Q: The target is a PGG domain-containing protein from Oryzinae, possibly just one domain of it. Its sequence is: MTSNGSTALHIVASHGHVELAALICESAPSLVATRNRCLDTPLHCAAKAGHGQVVACLLRAIEAAGREAAETTLQARNRTGVTALHEAVRHGRVEVVDLLMTTAPWLASVITDGGLSPLYMAVSHSVQMVRALLRPSQNGGPSPASAAGPEGRTALHVAAISRTKGMI

The starting design is an 85-residue minibinder: SSELVEKVKKAKTYEEIFNILVEEANQFVEAVKEKGLEKALEEYKDEFSEEKLELIKEIIKAFGGNEEIVDLIAAIMAKVVIENQ

Here is the predicted structure of the unmutated complex.
Amino acid sequence: MTSNGSTALHIVASHGHVELAALICESAPSLVATRNRCLDTPLHCAAKAGHGQVVACLLRAIEAAGREAAETTLQARNRTGVTALHEAVRHGRVEVVDLLMTTAPWLASVITDGGLSPLYMAVSHSVQMVRALLRPSQNGGPSPASAAGPEGRTALHVAAISRTKGMI
Amino acid sequence: SSELVEKVKKAKTYEEIFNILVEEANQFVEAVKEKGLEKALEEYKDEFSEEKLELIKEIIKAFGGNEEIVDLIAAIMAKVVIENQ
């Protein structure tokens, strides 16, 4: 464990070491639920970095822990209040978003501590990111993506608008 | 109304800018419910980039004219104002 509380699985997830990640998940599967000092899970680290193969590996190990444990790990919020799906959206990791939406599409309805949906983040990024969150489920049903904007975030959006006013 | 950037330029306070964006977004969502997406978008084709028009089309395809999306549409409109610098 490093000085920031990262396990070996956090480190290999951040660096995209797929074979090592798979070995660690097989030998110490409980590490998928661990949180470092930033409250990141290994999934946060891989999602932020855009390592799709590591994400796929982590998702299999998370699902193997059972439904309730998997839901807890998948919806974990780090110190900035976001899930791994939010990190993937924020950093433009479309492959990771596709993987997460295939495995756990309900994550698109999870908001941050500040009320920010993944979709709300995505409109600031790209059409491709918005499409990834809005894809129909495997059964053809509508995406569960939430359109929620931040109720307590009005001051931040006014601040962004003030930069717009200065530029105009 | 298609004159979003001009409305924002006339605003004197941050509160006025926010109210303009939310009201424009709400009127747009109501227009989608009343006359459909294509007619609602006609007023914005000169101000909105193709990317922003595509964003709005994808959102309306997924949600229709649901009032839940007003803040999302307002956020897109805010970015249009920034981009028309």

Where do the two meet?

A: The structures and binding outcomes here all come from computation, not measurement. Binder helices 4 and 5 cover a mostly nonpolar patch formed by the target's L119, Y120, V123, V127, V130, L134 and A147, with salt bridges to target R131. Other binder residues, including K9, Y14, I17 and Q85, reach the target's C-terminal stretch.

Q: The first step makes two edits to binder helix 4, E54R and F63L. E54 touches target V127 and forms a salt bridge with R131, while F63 rests against target L119, L134 and A147. What happens?

A: The variant is predicted to bind more weakly, with no reliable placement on the target. Arginine could repel target R131, and leucine may underfill the ring's space, but the effects can't be separated.

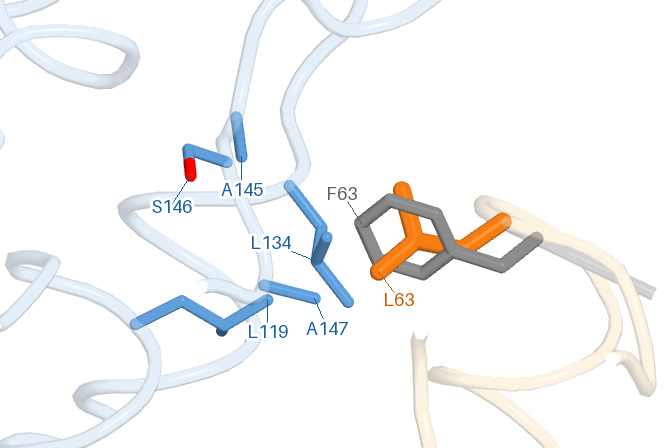
F63L near target L119, L134 and A147, with the old side chain in gray, the new one in orange and target residues in blue. In every panel, a dashed line is a polar contact in that particular model; the description keeps to bonds found in a majority of the models.

Q: Next is L72F in helix 5, where the leucine sits among target L119, Y120, V123 and A147.

A: Predicted binding is worse, and the binder's position becomes uncertain. A rigid ring is probably too bulky for this spot.

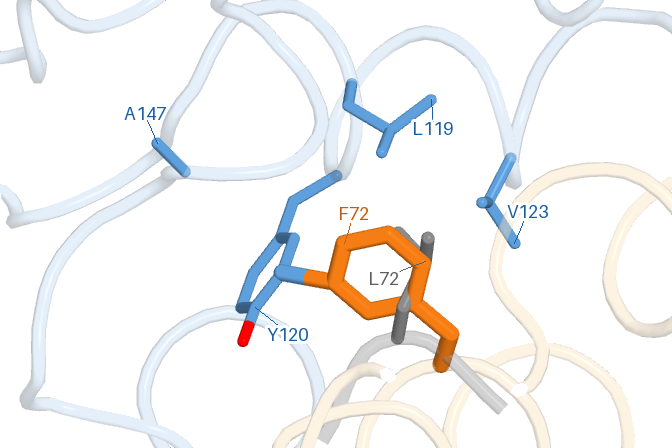
L72F with target L119, Y120, V123 and A147.

Q: What about E58G in helix 4? E58 lies against target R131 and makes a salt bridge with it.

A: It is predicted to bind more weakly, without a dependable pose. Glycine has no side chain to pair with the arginine and tends to loosen helices, and either could matter.

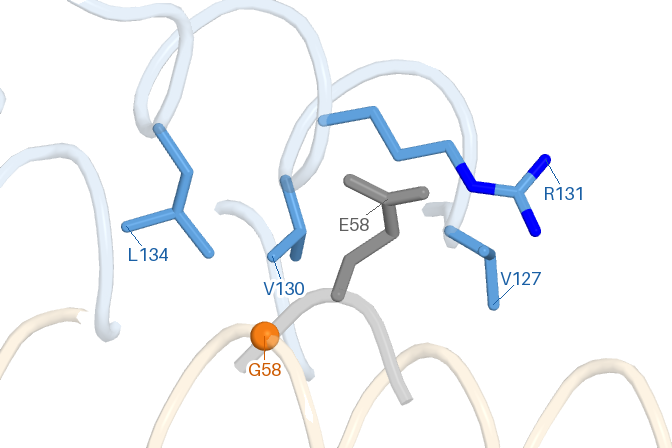
E58G with target V127, V130, R131 and L134.

Q: In helix 5, A75 only grazes target Y120. How does A75R fare?

A: The design is predicted to bind more tightly and becomes the best design so far. R75 lies along target Y120 and V123, hydrogen bonding to the Y120 backbone and to S124, though binder Q85 loses target M167. Arginine likely suits the spot because its long stem covers nonpolar surface while its tip reaches polar partners.

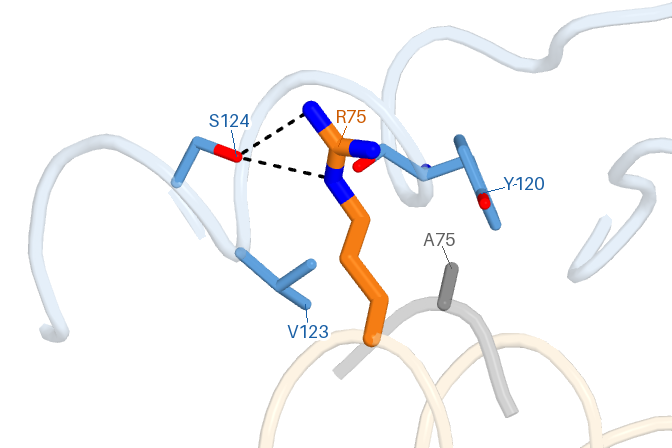
A75R with target Y120, V123 and S124.

Q: With R75 in place, L72F is paired with A78D. L72 contacts the same four target residues, and A78, also in helix 5, has no consistent partner.

A: This pair is predicted to bind far worse, and no clear pose emerges. The phenylalanine is suspect given its earlier result, while the aspartate's share is unknown.

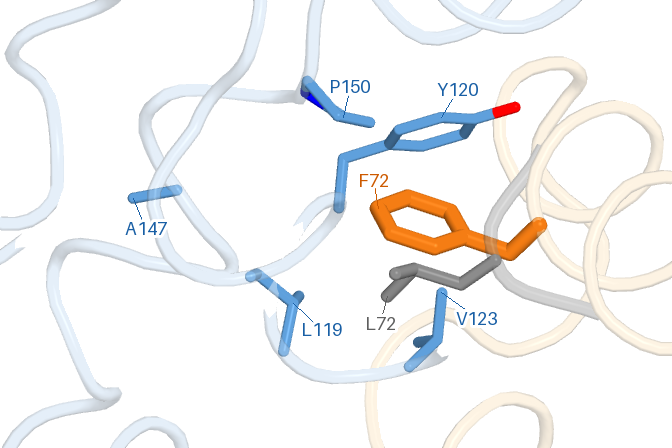
L72F with target L119, Y120, V123, A147 and P150.

Q: Then come E15F and E58D. E15, in helix 2, brushes target R153 and L156, and E58 pairs with target R131.

A: Predicted binding is much weaker, with the placement unresolved. Aspartate keeps the charge but may be too short for the salt bridge. The new ring at binder position 15 could also contribute.

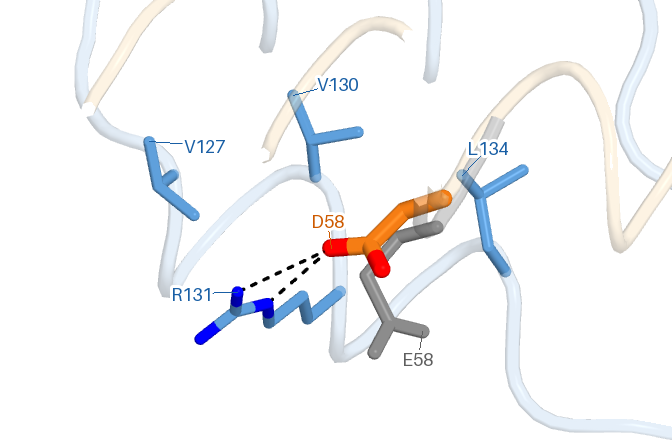
E58D with target V127, V130, R131 and L134.

Q: What of V8A with F63W? V8, in helix 1, touches target I168, and F63 meets target L119, L134 and A147.

A: They are predicted to bind far more weakly, leaving no trustworthy pose. Tryptophan may overfill the space, and alanine gives up nonpolar surface. Neither is tested alone.

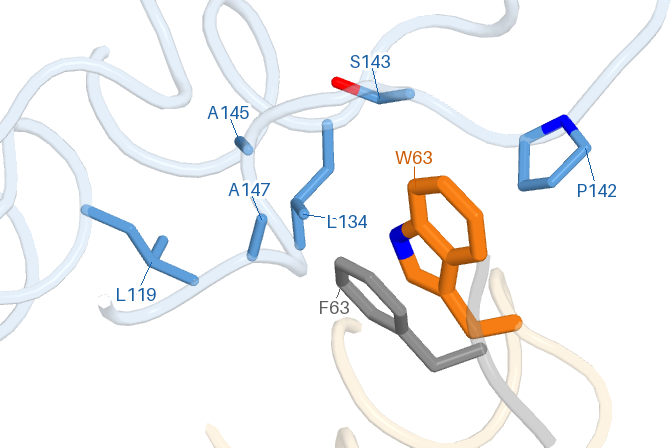
F63W with target L119, L134, A145 and A147.

Q: A78M and I82L change two helix 5 residues that lack steady contact with the target. What follows?

A: The variant is predicted to bind worse, and its position is uncertain. The contacts offer no explanation.

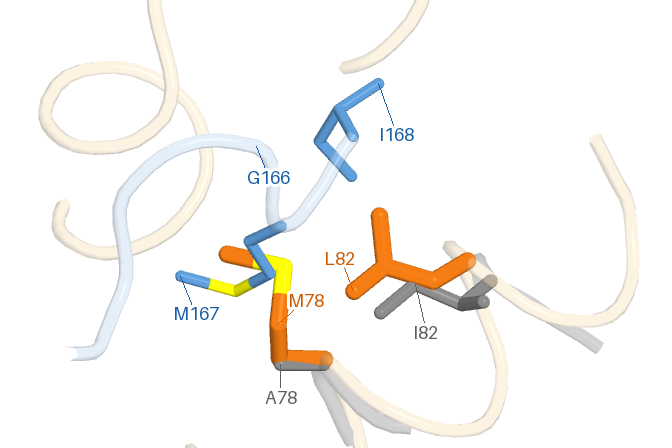
I82L and A78M, overlaid on the earlier design's pose, near target G166, M167 and I168.

Q: Now L72F is made alone in the R75 design, replacing the leucine between target L119, Y120, V123 and A147.

A: Much weaker binding is predicted, again without a settled pose. The edit is therefore costly without A78D, which supports the idea of crowding.

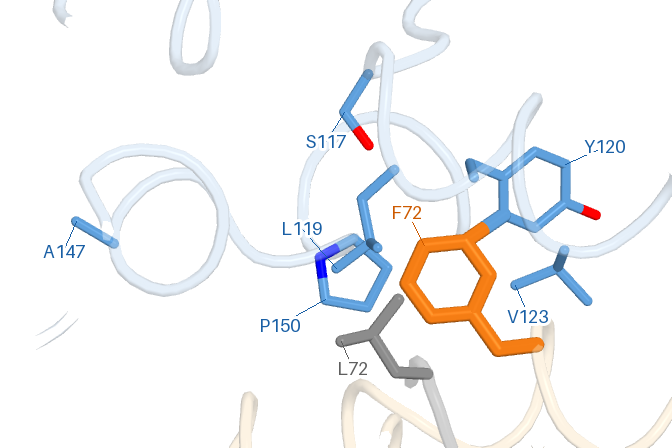
L72F with target S117, L119, Y120, V123, A147 and P150.

Q: The binder's last residue, Q85, now only skims target I168. What does Q85N do?

A: Predicted binding is essentially unchanged, so Q85 stays. N85 lightly touches target K165 instead, and such glancing contacts probably count for little.

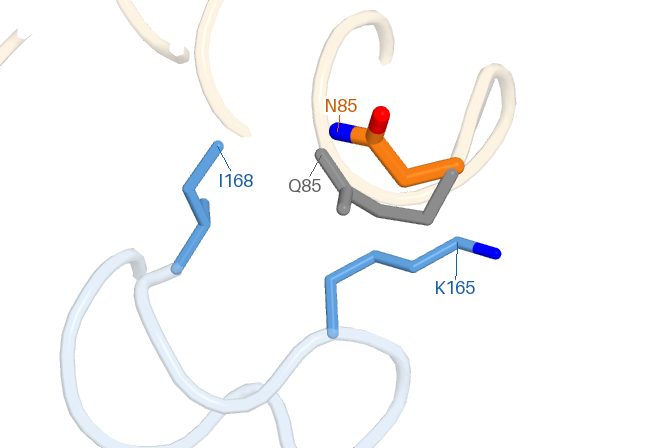
Q85N, with the old binder overlaid on the new pose, near target K165 and I168.

Q: Y14L and F18K replace two aromatic residues in helix 2. At this point Y14 rests on target A160 and F18 on target L156.

A: Together they are predicted to bind better, and both are carried forward. L14 meets target A159, and K18 meets G152 and A155. Binder I17 and A78 also gain contact with target V158, and binder I82 with target I161. Removing the rings may let this target stretch settle differently, though neither edit can be credited alone.

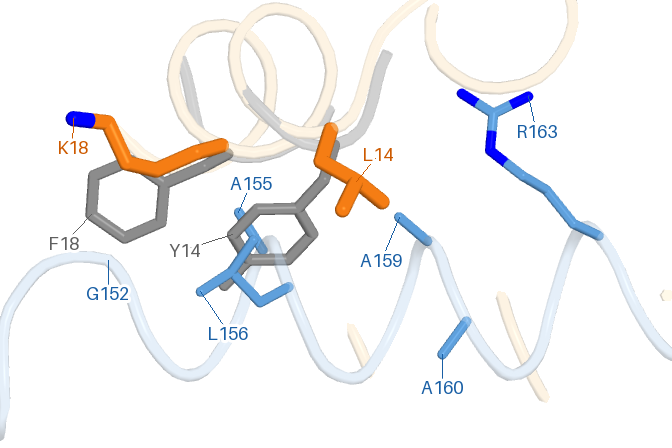
Y14L and F18K, with the old binder overlaid on the new pose, near target G152, A155, L156, A159 and A160.

Q: The next step combines I17F and I76Q. I17, in helix 2, contacts target A155, V158 and A159, while I76, in helix 5, leans on target V123.

A: Predicted binding is far worse, with no convincing placement. Glutamine puts a polar group against a nonpolar valine, and phenylalanine may crowd its neighbours. Either could be responsible.

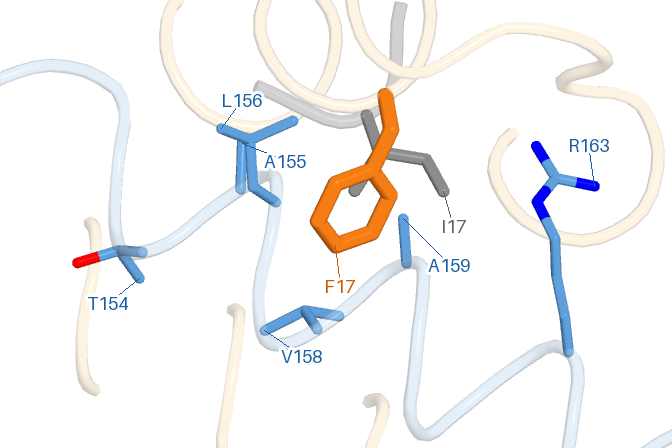
I17F, overlaid on the earlier design's pose, near target A155, V158 and A159.

Q: How about A74N and V81R in helix 5? A74 has a faint contact with target T154, and V81 with target V158.

A: The pair is predicted to bind much more weakly, and the pose is undefined. Such light contacts don't explain so large a drop, although larger polar side chains might disturb local packing.

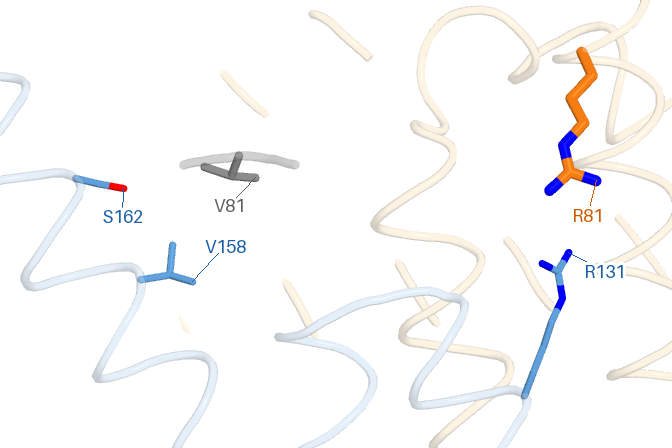
V81R, overlaid on the earlier design's pose, near target R131, V158 and S162.

Q: And K12I with L21F? K12 is in a loop with no regular target partner, and L21, in helix 2, lies against target T154, A155 and V158.

A: The variant is predicted to bind far worse and can't be placed with confidence. The ring may not fit where leucine does, but the loop edit could matter too.

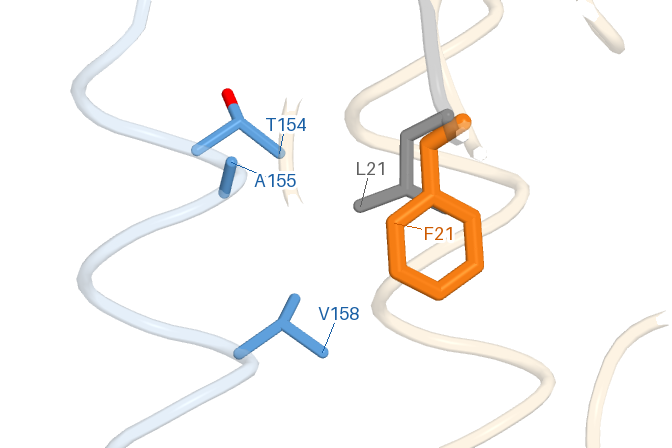
L21F, overlaid on the earlier design's pose, near target T154, A155 and V158.

Q: I60V comes with A78D. I60, in helix 4, makes no steady target contact, and A78 now touches target V158.

A: Tighter binding is predicted, making this the best design so far. Neither new side chain holds a steady target contact, but binder D71 gains one with target E151. Meanwhile binder I17 loses target V158, K18 loses target A155, and R75 loses its hydrogen bond to the target Y120 backbone. These changes don't clearly explain the gain, which may be indirect and could come from either edit.

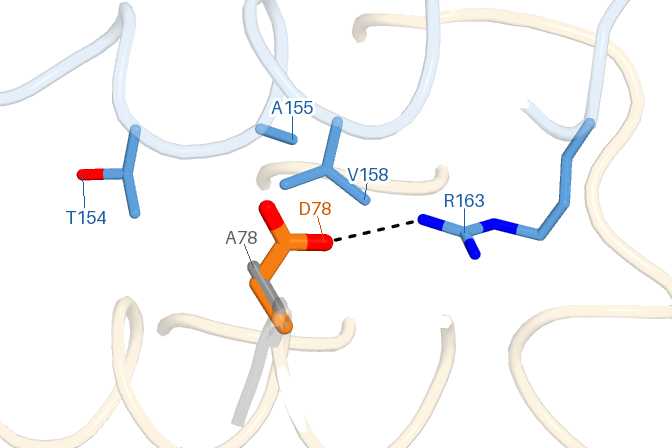
A78D with target T154, A155, V158 and R163.

Q: L55, in helix 4, sits against target V127 and V130. What is the effect of L55I?

A: The design is predicted to bind about as well as before, and L55 is retained. I55 keeps both contacts and adds target V123 and S126. Binder E51 gains contact and a backbone hydrogen bond with target V127, and binder L14 reaches target A160. However, binder D71 loses its contact and hydrogen bond with target E151, and R75 loses its bond to target S124. The gains and losses plausibly cancel.

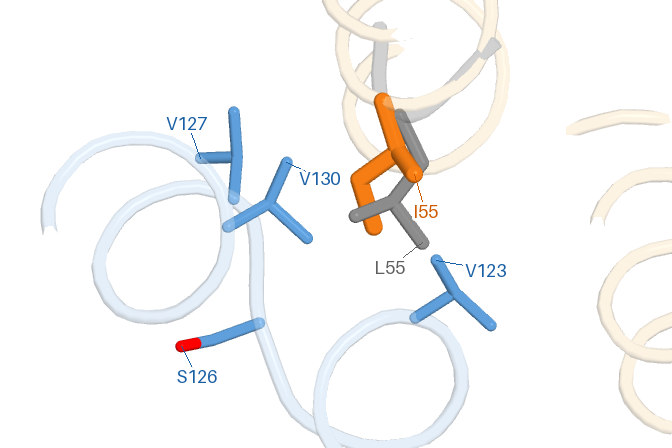
L55I with target V123, S126, V127 and V130.

Q: L72F is now made in the design carrying V60 and D78. L72 still touches target L119, Y120, V123 and A147.

A: It is predicted to bind far more weakly, and the binder shifts. F72 keeps target L119 and Y120 but trades V123 and A147 for P150. Binder F63 also loses target A147, and binder D71 loses target G149 and its hydrogen bond to the E151 backbone. The ring seems to push its neighbours out of place.

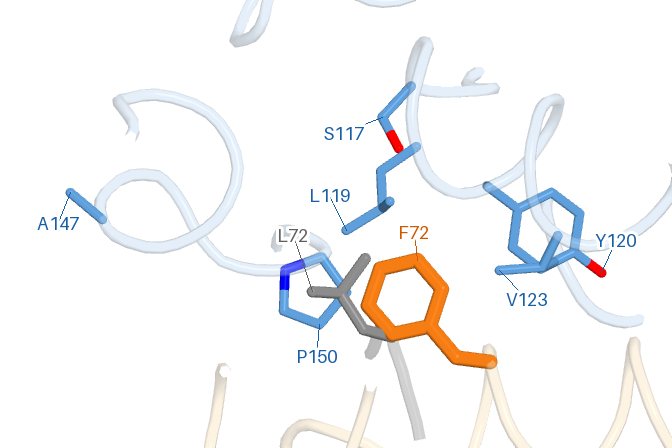
L72F among target S117, L119, Y120, V123, A147 and P150.

Q: What about K18L with D78L? K18 now just brushes target R153, and D78 has no lasting target contact.

A: Predicted binding is much worse, with no reliable pose. Both edits swap a charge for a nonpolar side chain, which may disfavor this arrangement, but the contacts don't show why.

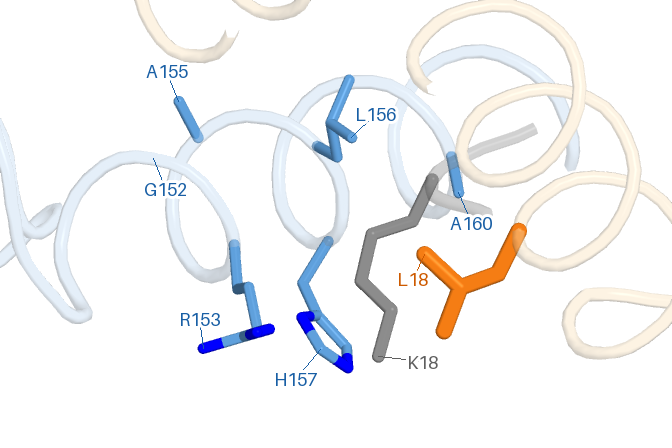
K18L with target G152, R153, A155, L156, H157 and A160.

Q: Which design comes out best overall?

A: The one carrying Y14L, F18K, I60V, A75R and A78D. It is predicted to bind far better than the start, with a confidently modelled interface.

Its sequence is: SSELVEKVKKAKTLEEIKNILVEEANQFVEAVKEKGLEKALEEYKDEFSEEKLELIKEIVKAFGGNEEIVDLIARIMDKVVIENQ

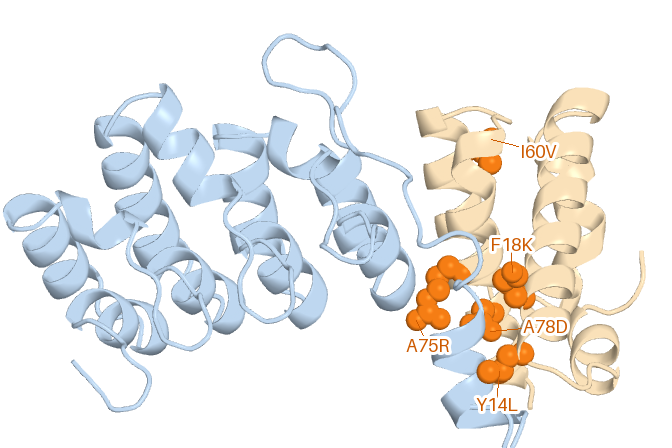
The final complex, with the target in pale blue, the binder in pale orange and the side chains that differ from the start as orange spheres.

Q: So what does this target want from a binder?

A: The predictions favor a close-fitting nonpolar face on binder helices 4 and 5. L72 sits among target L119, Y120, V123 and A147, and F63 meets target L119, L134 and A147. Binder I59 and I76 cover target V123, and the small A62 meets target L134. At binder position 55, leucine or isoleucine serves against target V127 and V130.

Around that face, the predictions favor polar side chains that reach a partner. Binder E54 and E58 pair with target R131, and binder D71 hydrogen bonds to the target E151 backbone. Binder R75, the only gain traced to a single edit, covers target Y120 and V123 and bonds to S124. L14 with K18, and V60 with D78, are favored as pairs, although none belongs to the final set of firm contacts.

The clearest things to avoid are phenylalanine at binder position 72 and glycine at 58. On the less certain evidence of paired edits, the predictions also disfavor reversing the charge at 54, shortening the acid at 58, resizing F63, making 76 polar, adding rings at 17 or 21, and putting leucines at both 18 and 78.